Researcher: What is the starting design, and how does it sit on its target?

The target is a CRISPR-associated protein of the Csx3 family: MKEDVLFELEEKEKYTILSFRMEKNLVPSALYNLSPPNVNTRKGLILNGRGPIWLYAFLVHFYHPTPFLAVYDPRVGAVVIASHVPEFRPGDVLDIYLGEG

The binder is an antibody Fv: VH: EVQLVQSGAEVKKPGSSVKVSCKASGGSSSNYAVSWVRQAPGQGLEWMGVIDTSYGVANYAQKFQGRVTITADESTSTAYMELSSLRSEDTAVYYCARNPGTWISVLALAYWGQGTLVTVSS VL: NFMLTQPHSVSESPGKTVTISCTRSSGDIGRMSVQWYQQRPGSAPTTVIYDNNKRPSGVPDRFSGSIDSSSNSASLTISGLKTEDEADYYCQSRDSSELIGVFGGGTKLTVL

Folding the sequences together gives this model.
Amino acid sequence: MKEDVLFELEEKEKYTILSFRMEKNLVPSALYNLSPPNVNTRKGLILNGRGPIWLYAFLVHFYHPTPFLAVYDPRVGAVVIASHVPEFRPGDVLDIYLGEG
Amino acid sequence: EVQLVQSGAEVKKPGSSVKVSCKASGGSSSNYAVSWVRQAPGQGLEWMGVIDTSYGVANYAQKFQGRVTITADESTSTAYMELSSLRSEDTAVYYCARNPGTWISVLALAYWGQGTLVTVSS
Amino acid sequence: NFMLTQPHSVSESPGKTVTISCTRSSGDIGRMSVQWYQQRPGSAPTTVIYDNNKRPSGVPDRFSGSIDSSSNSASLTISGLKTEDEADYYCQSRDSSELIGVFGGGTKLTVL
């Protein structure tokens, strides 16, 4: 079944990058059936994609159980939003590369 | 693996603009970042800015904010740097450079262009 | 906004070891990766160290990089110096908050 939001995972040594994209404008009711992929919960997660504010808020809440969660901002880098580990706190910026390797 | 070839040397008058091109060949060309670095005669390296082609977002050093524009044309695998309101102090060699995709920081530069000399003289 | 401070010049004899320092003025040096570039006269820079302490393919293992959190600095160490190592060396890192690169002022290495 094809989804309105396409997800792609790239697992790295210390974290996972979850990239997402939409082929057309997303409406809020898409959240009713949104099923984001499972991730390795022993690693931090970085959200990367263009999407509406409420999609980002949904995904941040959905992936709260990960050790830390960051969102990518092309003007800044990966900004930590939530953390359950002492080495990171909200507002930390992670020095990471998102390009195809 | 990736080769960066820049446009040729230019002589410019004060107050004008220059646009330097940087064409990539070899390797995969999508979703990359290109940095621009300059070096005045006898001086050190100076970082100017970077463009992330996947987002189309450019970031600039404060010194150049308002005078530099960095763009990319993915259809031709070419990045551009345009510097306006040129002064004699802008006489320098201008380099493009990019990350190989496997290094941690997008600003870690493995591939360097050959450099473009821009001379600003009255 | 921050600066990376390097000594203006260093010199040493062939076969010996030299260390070039790179001190970060603000923010933790360990939070952002440090690169080292070598530039011979008339040439584009080349990378000798990336991600703090890793060598690109083709760079001799006598080049090494390290981070010292207590002094908030990075170091490039070149052992077994050769005359061909005579060049300018630059460290580089990024801003803690914005995707903005910064080079150190450069160090001229002379091999006597």
């Amino acid at each position: 079944m094809k989804e309105d939001v396409l997800f792609e995972l790239e697992e790295k040594e210390k974290y996972t990058i979850l990239s997402f994209r939409m082929e057309k404008n997303l409406v809020p009711s898409a959240l009713y059936n949104l099923s984001p992929p499972n991730v390795n919960t022993r690693k931090g997660l970085i959200l990367n994609g263009r999407g509406p504010i409420w999609l980002y808020a949904f995904l941040v809440h959905f992936y709260h159980p990960t050790p830390f969660l960051a969102v990518y901002d092309p003007r800044v880098g990966a900004v930590v939003i939530a953390s359950h580990v002492p080495e990171f706190r909200p507002g930390d910026v992670l020095d990471i590369y998102l390009g195809e390797g | 693996e990736v080769q960066l070839v820049q446009s040729g040397a230019e002589v410019k008058k004060p107050g004008s603009s220059v646009k330097v091109s940087c064409k990539a060949s070899g390797g995969s060309s999508s979703n990359y970042a290109v940095s621009w670095v300059r070096q005045a005669p006898g001086q050190g390296l100076e970082w100017m800015g970077v463009i992330d082609t996947s987002y189309g977002v450019a970031n600039y050093a404060q010194k150049f904010q308002g005078r530099v524009t960095i763009t990319a044309d993915e259809s031709t695998s070419t990045a551009y740097m345009e510097l306006s309101s040129l002064r004699s102090e802008d006489t320098a060699v201008y380099y493009c450079a990019r990350n190989p995709g496997t290094w941690i920081s997008v600003l870690a530069l493995a591939y360097w262009g050959q450099g473009t000399l821009v001379t600003v003289s009255s | 906004n921050f600066m990376l401070t390097q000594p203006h010049s260093v010199s040493e004899s062939p076969g010996k070891t030299v260390t070039i320092s790179c001190t970060r003025s603000s923010g933790d040096i360990g939070r952002m990766s440090v690169q080292w570039y070598q530039q011979r006269p008339g040439s584009a820079p080349t990378t000798v160290i990336y991600d703090n302490n890793k060598r690109p393919s083709g760079v001799p293992d006598r080049f090494s990089g390290s981070i010292d959190s207590s002094s908030n600095s990075a170091s490039l160490t070149i052992s077994g110096l050769k005359t061909e190592d005579e060049a300018d060396y630059y460290c580089q890192s990024r801003d803690s908050s914005e995707l903005i690169g910064v080079f150190g002022g450069g160090t001229k290495l002379t091999v006597l």

Modeller: All structures and outcomes here come from computation, not from binding experiments. Numbering runs sequentially along each chain, not by an antibody scheme.

CDR-H2 lies against target Asn48, Arg50, Tyr72, Pro74 and Arg75. CDR-H3 follows the target's C-terminal stretch, with heavy-chain Ile104 bonded backbone to backbone with target Tyr97. CDR-L1 meets target Asp92, Val93 and Asp95, while CDR-L3 reaches target Arg75, Val76 and Asp95.

Researcher: Heavy-chain Val57, in CDR-H2, rests against target Pro74 and Arg75. What happens on changing valine 57 to threonine?

Modeller: Predicted binding is greatly reduced, and the mutant has no reliable placement on the target. Threonine has nearly valine's shape but replaces a methyl with a hydroxyl, which probably suits the nonpolar proline ring poorly.

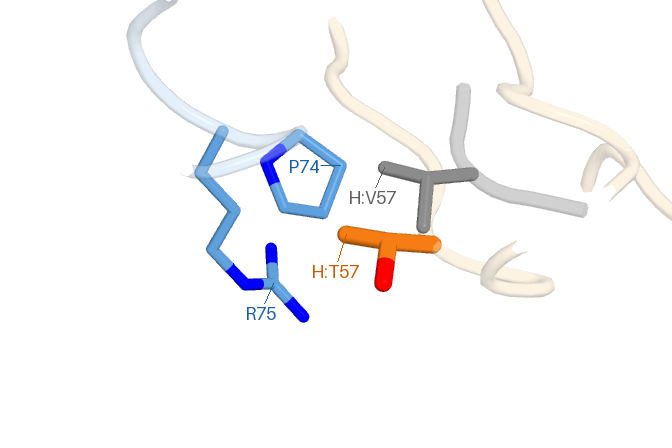
Heavy-chain valine 57 to threonine beside target Pro74 and Arg75, with the old side chain gray, the new one orange and target residues blue. The close-ups each come from a single predicted structure, whose polar contacts are dashed; the text counts only contacts that most of the models share.

Researcher: In CDR-L3, light-chain Arg94 hydrogen-bonds to the backbone of target Val76 and lies against target Asp95. What about arginine 94 to serine?

Modeller: That sharply reduces predicted binding and leaves the arrangement of the complex uncertain. Serine is probably too short to reach that backbone, and it offers the aspartate no positive charge.

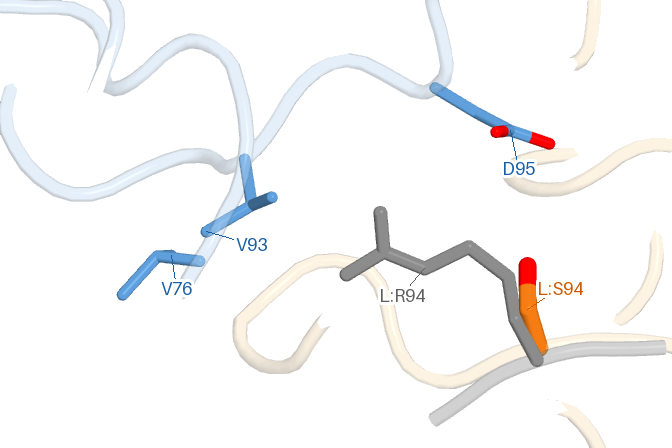
Light-chain arginine 94 to serine, overlaid on the earlier design's pose, with target Val76, Val93 and Asp95.

Researcher: And heavy-chain valine 57 to leucine, at the contact with target Pro74 and Arg75?

Modeller: Predicted binding is reduced, though less than with threonine, and the new contacts cannot be assigned with confidence. Together, the two mutants suggest that this spot favors a side chain both nonpolar and compact.

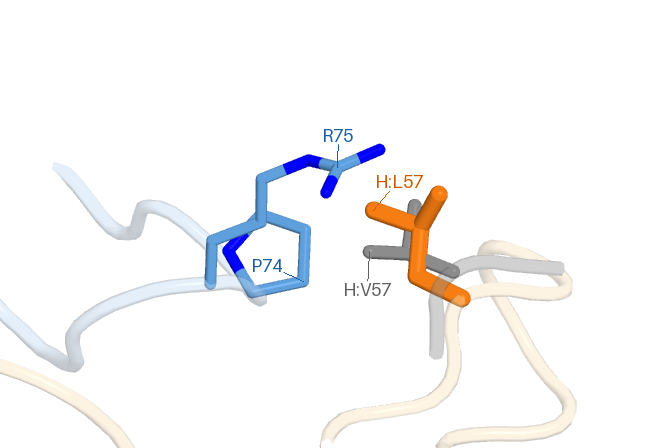
Heavy-chain valine 57 to leucine, with target Pro74 and Arg75.

Researcher: Light-chain Arg31, in CDR-L1, forms a salt bridge with target Asp92. How does arginine 31 to tyrosine fare?

Modeller: There is a large reduction in predicted binding, with no dependable pose. A neutral tyrosine cannot form the salt bridge, so the lost charge pairing is the likely cost.

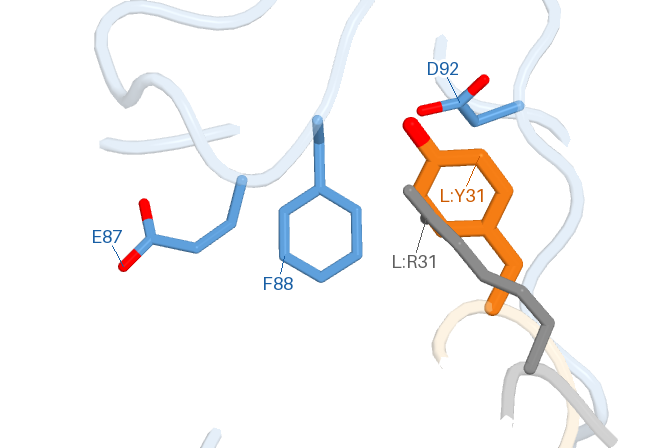
Light-chain arginine 31 to tyrosine, with target Glu87, Phe88 and Asp92.

Researcher: What does light-chain arginine 94 to lysine do, where arginine meets target Val76 and Asp95?

Modeller: Predicted binding is strongly reduced, and the antibody's position is unresolved. Lysine keeps the charge, so charge alone seems insufficient. Arginine's reach and its flat guanidinium group, with several hydrogen-bond donors, may be what fits.

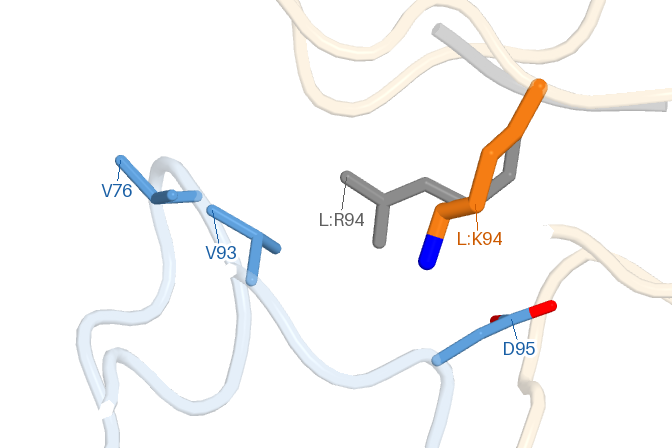
Light-chain arginine 94 to lysine, overlaid on the earlier design's pose, with target Val76, Val93 and Asp95.

Researcher: In CDR-H3, heavy-chain Thr102 touches target Gly101. What follows from threonine 102 to glutamate?

Modeller: Predicted binding is improved, and this mutant replaces the start as the best design so far. The antibody shifts, and the glutamate just grazes target Lys12 and Tyr15. Attraction to the lysine may help, but such faint contacts do not fully explain the gain.

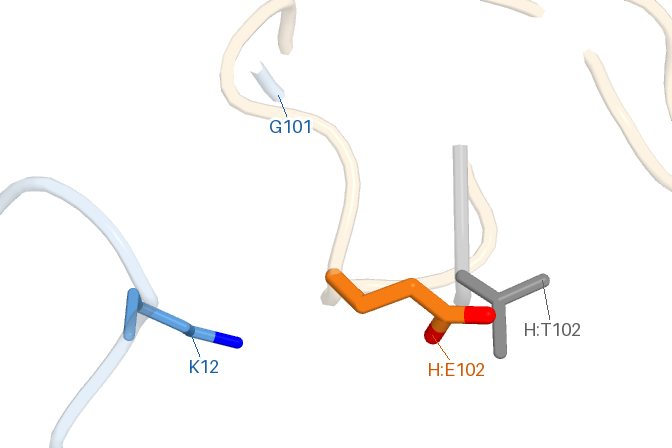
Heavy-chain threonine 102 to glutamate, with target Lys12 and Gly101.

Researcher: From that design, suppose the residue grazing target Lys12 and Tyr15 changes again, heavy-chain glutamate 102 to tyrosine.

Modeller: Predicted binding is greatly reduced, so glutamate stays. No trustworthy pose emerges. Charge loss is unlikely to be the whole reason, since neutral threonine supports a defined complex; the bulky ring may be hard to accommodate.

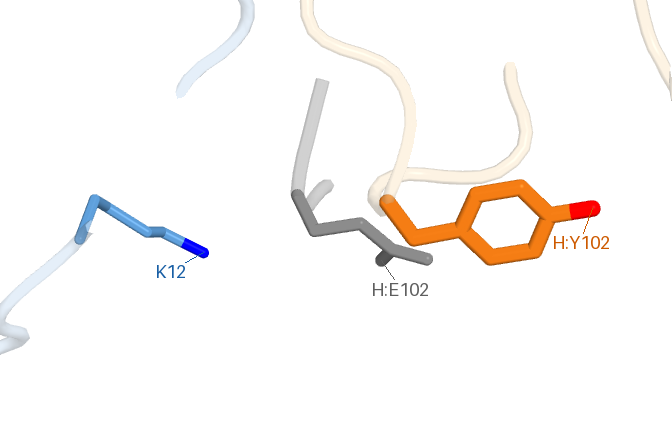
Heavy-chain glutamate 102 to tyrosine, with target Lys12.

Researcher: Light-chain Ser33, in CDR-L1, sits against target Asp95 and hydrogen-bonds to it through both backbone and side chain. What about serine 33 to tyrosine?

Modeller: The mutation reduces predicted binding by a wide margin. The backbone bond and packing survive, but the side-chain bond goes. In the shifted pose, heavy-chain Val106 meets target Tyr97, while light-chain Leu99 leaves target Val76. Tyrosine probably holds its hydroxyl too far out to replace serine's.

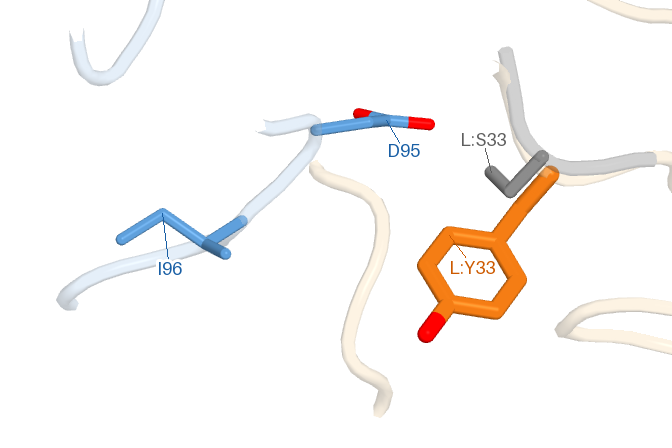
Light-chain serine 33 to tyrosine, with target Asp95 and Ile96.

Researcher: In the best design so far, heavy-chain Ser54 of CDR-H2 only brushes target Arg50. How does serine 54 to phenylalanine compare?

Modeller: Predicted binding is much reduced. The ring finds no stable partner, and the antibody moves. Heavy-chain Tyr32, Asn99 and Ile104 gain contacts with target Tyr97, but heavy-chain Asp52 loses its bond to target Tyr72, heavy-chain Tyr55 leaves target Gly49, and light-chain Leu99 leaves target Val76. The added bulk may force a poorer overall fit.

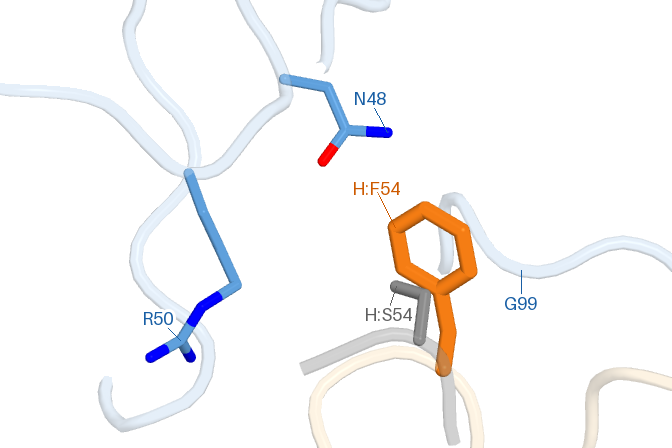
Heavy-chain serine 54 to phenylalanine, with target Asn48, Arg50 and Gly99.

Researcher: Heavy-chain Ser105, in CDR-H3, makes only light contact with target Asp95 in the best design so far. And serine 105 to arginine?

Modeller: Predicted binding is sharply reduced, with no credible placement of the antibody. Arginine looks like a natural partner for aspartate, but light-chain Ser33 and Arg94 already attend this one, so there may be no room.

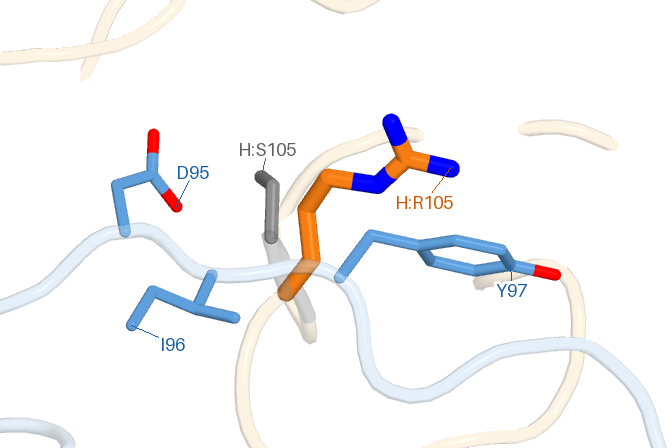
Heavy-chain serine 105 to arginine, with target Asp95, Ile96 and Tyr97.

Researcher: What of light-chain arginine 94 to leucine, again at the contact with target Val76 and Asp95?

Modeller: It greatly reduces predicted binding, and the pose is too uncertain to read. Leucine's side chain has neither charge nor hydrogen-bond donors. Taken with serine and lysine, it suggests that the site needs arginine's combination of length, charge and bonding geometry.

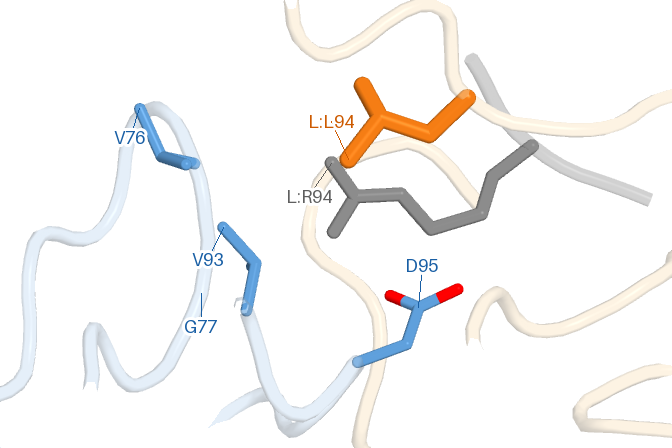
Light-chain arginine 94 to leucine, with target Val76, Gly77, Val93 and Asp95.

Researcher: And heavy-chain serine 105 to tyrosine, where serine lightly touches target Asp95?

Modeller: Predicted binding is heavily reduced, and no clear binding mode appears. With both a charged and an aromatic replacement faring badly, size is the likeliest shared problem.

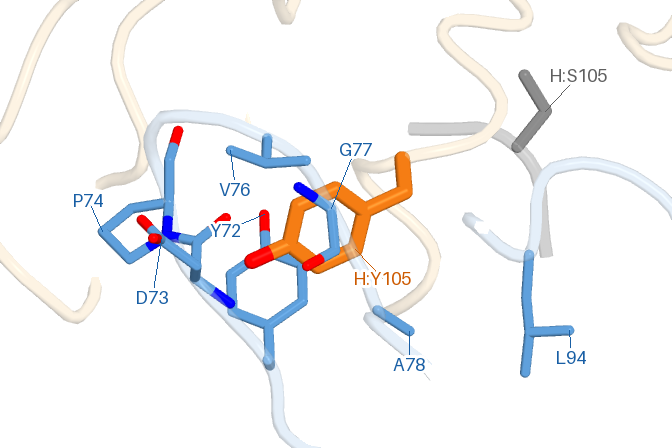
Heavy-chain serine 105 to tyrosine, overlaid on the earlier design's pose, with target residues including Tyr72, Pro74, Val76 and Leu94.

Researcher: Light-chain Ile29, in CDR-L1, has no consistent contact with the target. What does isoleucine 29 to phenylalanine do?

Modeller: Predicted binding is essentially unchanged, and the mutation is not carried forward. Phenylalanine does not engage the target either, although heavy-chain Glu102 gains a contact with target Tyr97. The swap is probably tolerated because it lies outside the contact surface.

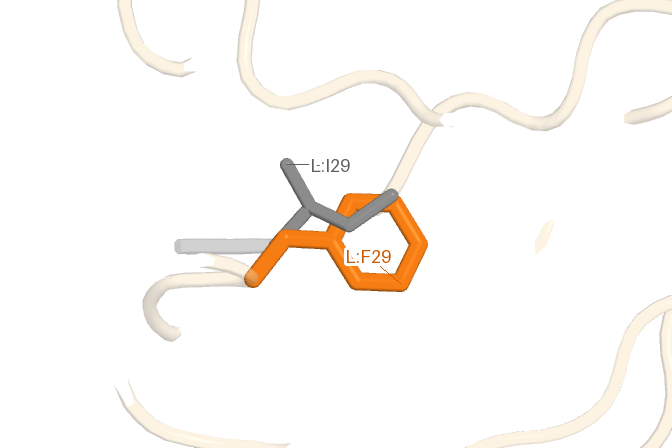
Light-chain isoleucine 29 to phenylalanine, with no target residue near enough to draw.

Researcher: Heavy-chain Trp103, in CDR-H3, also lacks a lasting target contact. What about tryptophan 103 to glycine?

Modeller: This improves predicted binding, so Gly103 joins Glu102 in the heavy chain of the best design so far. The glycine bonds backbone to backbone with target Tyr97, and the pose shifts. In CDR-H1, heavy-chain Asn31 now meets target Tyr97 and Gly99, and the backbone of heavy-chain Tyr32 bonds to that same tyrosine. In exchange, heavy-chain Asp52, Tyr55 and Asn59 lose contacts with target Tyr72, Gly49 and Pro74, respectively. Less bulk and more backbone freedom probably let the loop settle against the target's C-terminal stretch.

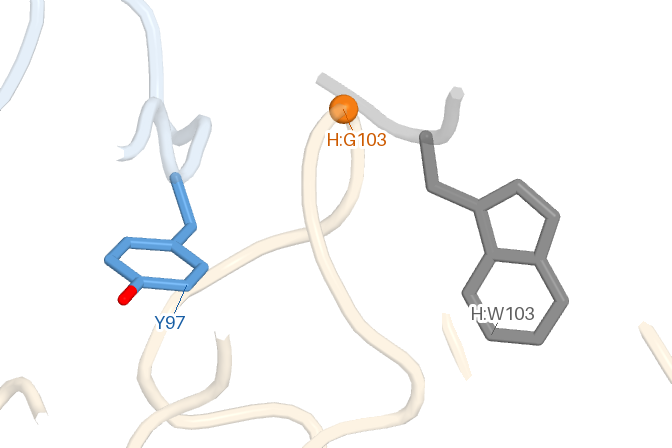
Heavy-chain tryptophan 103 to glycine, with target Tyr97.

Researcher: Light-chain Met32, in CDR-L1, lies across target Val93 and Asp95. How does methionine 32 to valine fare?

Modeller: Predicted binding is reduced. Valine still touches target Asp95 but not Val93, and light-chain Arg31 loses a hydrogen bond to the backbone of target Glu87. The shorter, branched side chain apparently cannot span the same surface.

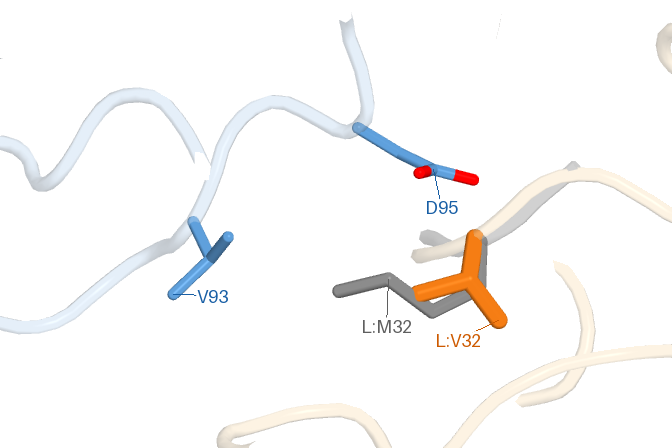
Light-chain methionine 32 to valine, with target Val93 and Asp95.

Researcher: Heavy-chain Gly101, in CDR-H3, skims target Tyr97. What happens with glycine 101 to valine?

Modeller: The mutant has reduced predicted binding. Valine also only skims that tyrosine, while heavy-chain Asn31 loses its contact with it and heavy-chain Glu102 leaves target Gly99. Light-chain Leu99 trades packing against target Arg75 for a backbone bond. Valine may restrict a loop shape that glycine allows.

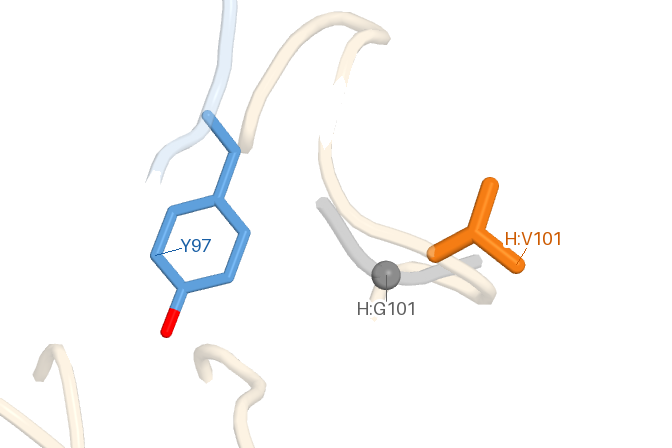
Heavy-chain glycine 101 to valine, with target Tyr97.

Researcher: Heavy-chain Tyr55, in CDR-H2, hydrogen-bonds to target Asn48 and, through its own backbone, to target Arg50. It also lies against target Arg50, Tyr72, Pro74, Gly99 and Glu100. What about tyrosine 55 to arginine?

Modeller: Predicted binding is improved, and the mutation is kept. Arginine gives up target Arg50, retains the other contacts and adds hydrogen bonds to the backbones of target Leu98 and Gly99. Heavy-chain Ser54 swaps contact with target Gly99 for a bond to target Tyr97, and heavy-chain Asn59 bonds to the backbone of target Arg75. Arginine's multiple donors probably suit the exposed carbonyls, and its charge may complement target Glu100.

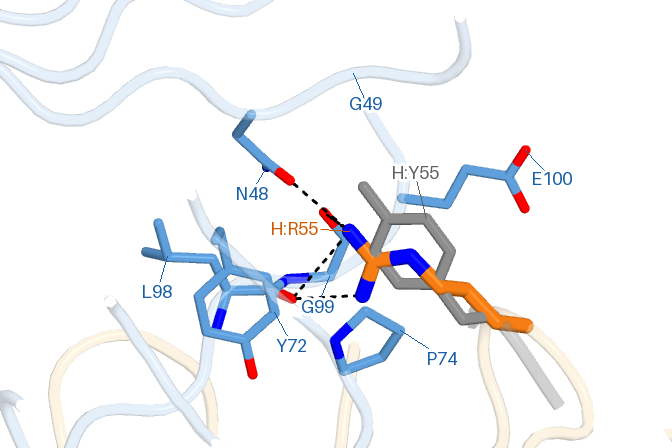
Heavy-chain tyrosine 55 to arginine, with target Asn48, Tyr72, Pro74, Leu98, Gly99 and Glu100.

Researcher: Which variant ranks highest overall?

Modeller: The one with three heavy-chain mutations: tyrosine 55 to arginine, threonine 102 to glutamate and tryptophan 103 to glycine. Its predicted binding is greatly improved over the start, and its interface is modelled with confidence.

Its sequence is: VH: EVQLVQSGAEVKKPGSSVKVSCKASGGSSSNYAVSWVRQAPGQGLEWMGVIDTSRGVANYAQKFQGRVTITADESTSTAYMELSSLRSEDTAVYYCARNPGEGISVLALAYWGQGTLVTVSS VL: NFMLTQPHSVSESPGKTVTISCTRSSGDIGRMSVQWYQQRPGSAPTTVIYDNNKRPSGVPDRFSGSIDSSSNSASLTISGLKTEDEADYYCQSRDSSELIGVFGGGTKLTVL

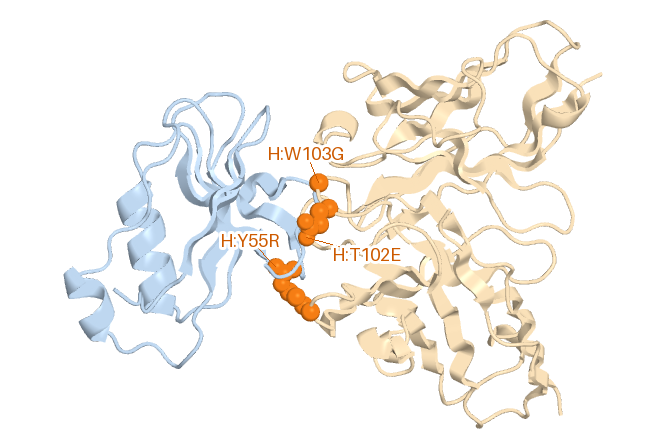
The whole final complex, with the target pale blue, the binder pale orange and side chains that differ from the start as orange spheres.

Researcher: So what does this target want from a binder?

Modeller: Around target Asp92 and Asp95, the predictions favor arginines at light-chain 31 and 94, which form the respective salt bridges in the final model. They also favor small hydroxyl side chains at light-chain 33 and heavy-chain 105 to bond to target Asp95, and a long nonpolar one at light-chain 32 to reach target Val93.

Along target Tyr97 to Glu100, they favor backbone pairing through heavy-chain 103 and 104, with glycines at heavy-chain 101 and 103, glutamate between them, and arginine at heavy-chain 55 to bond to the target's backbone. Against target Pro74 and Arg75, they prefer a compact, nonpolar valine at heavy-chain 57.

They argue against replacing either light-chain arginine, shortening light-chain 32, making heavy-chain 57 polar or larger, and putting bulky side chains at light-chain 33 or heavy-chain 54, 102, 103 and 105.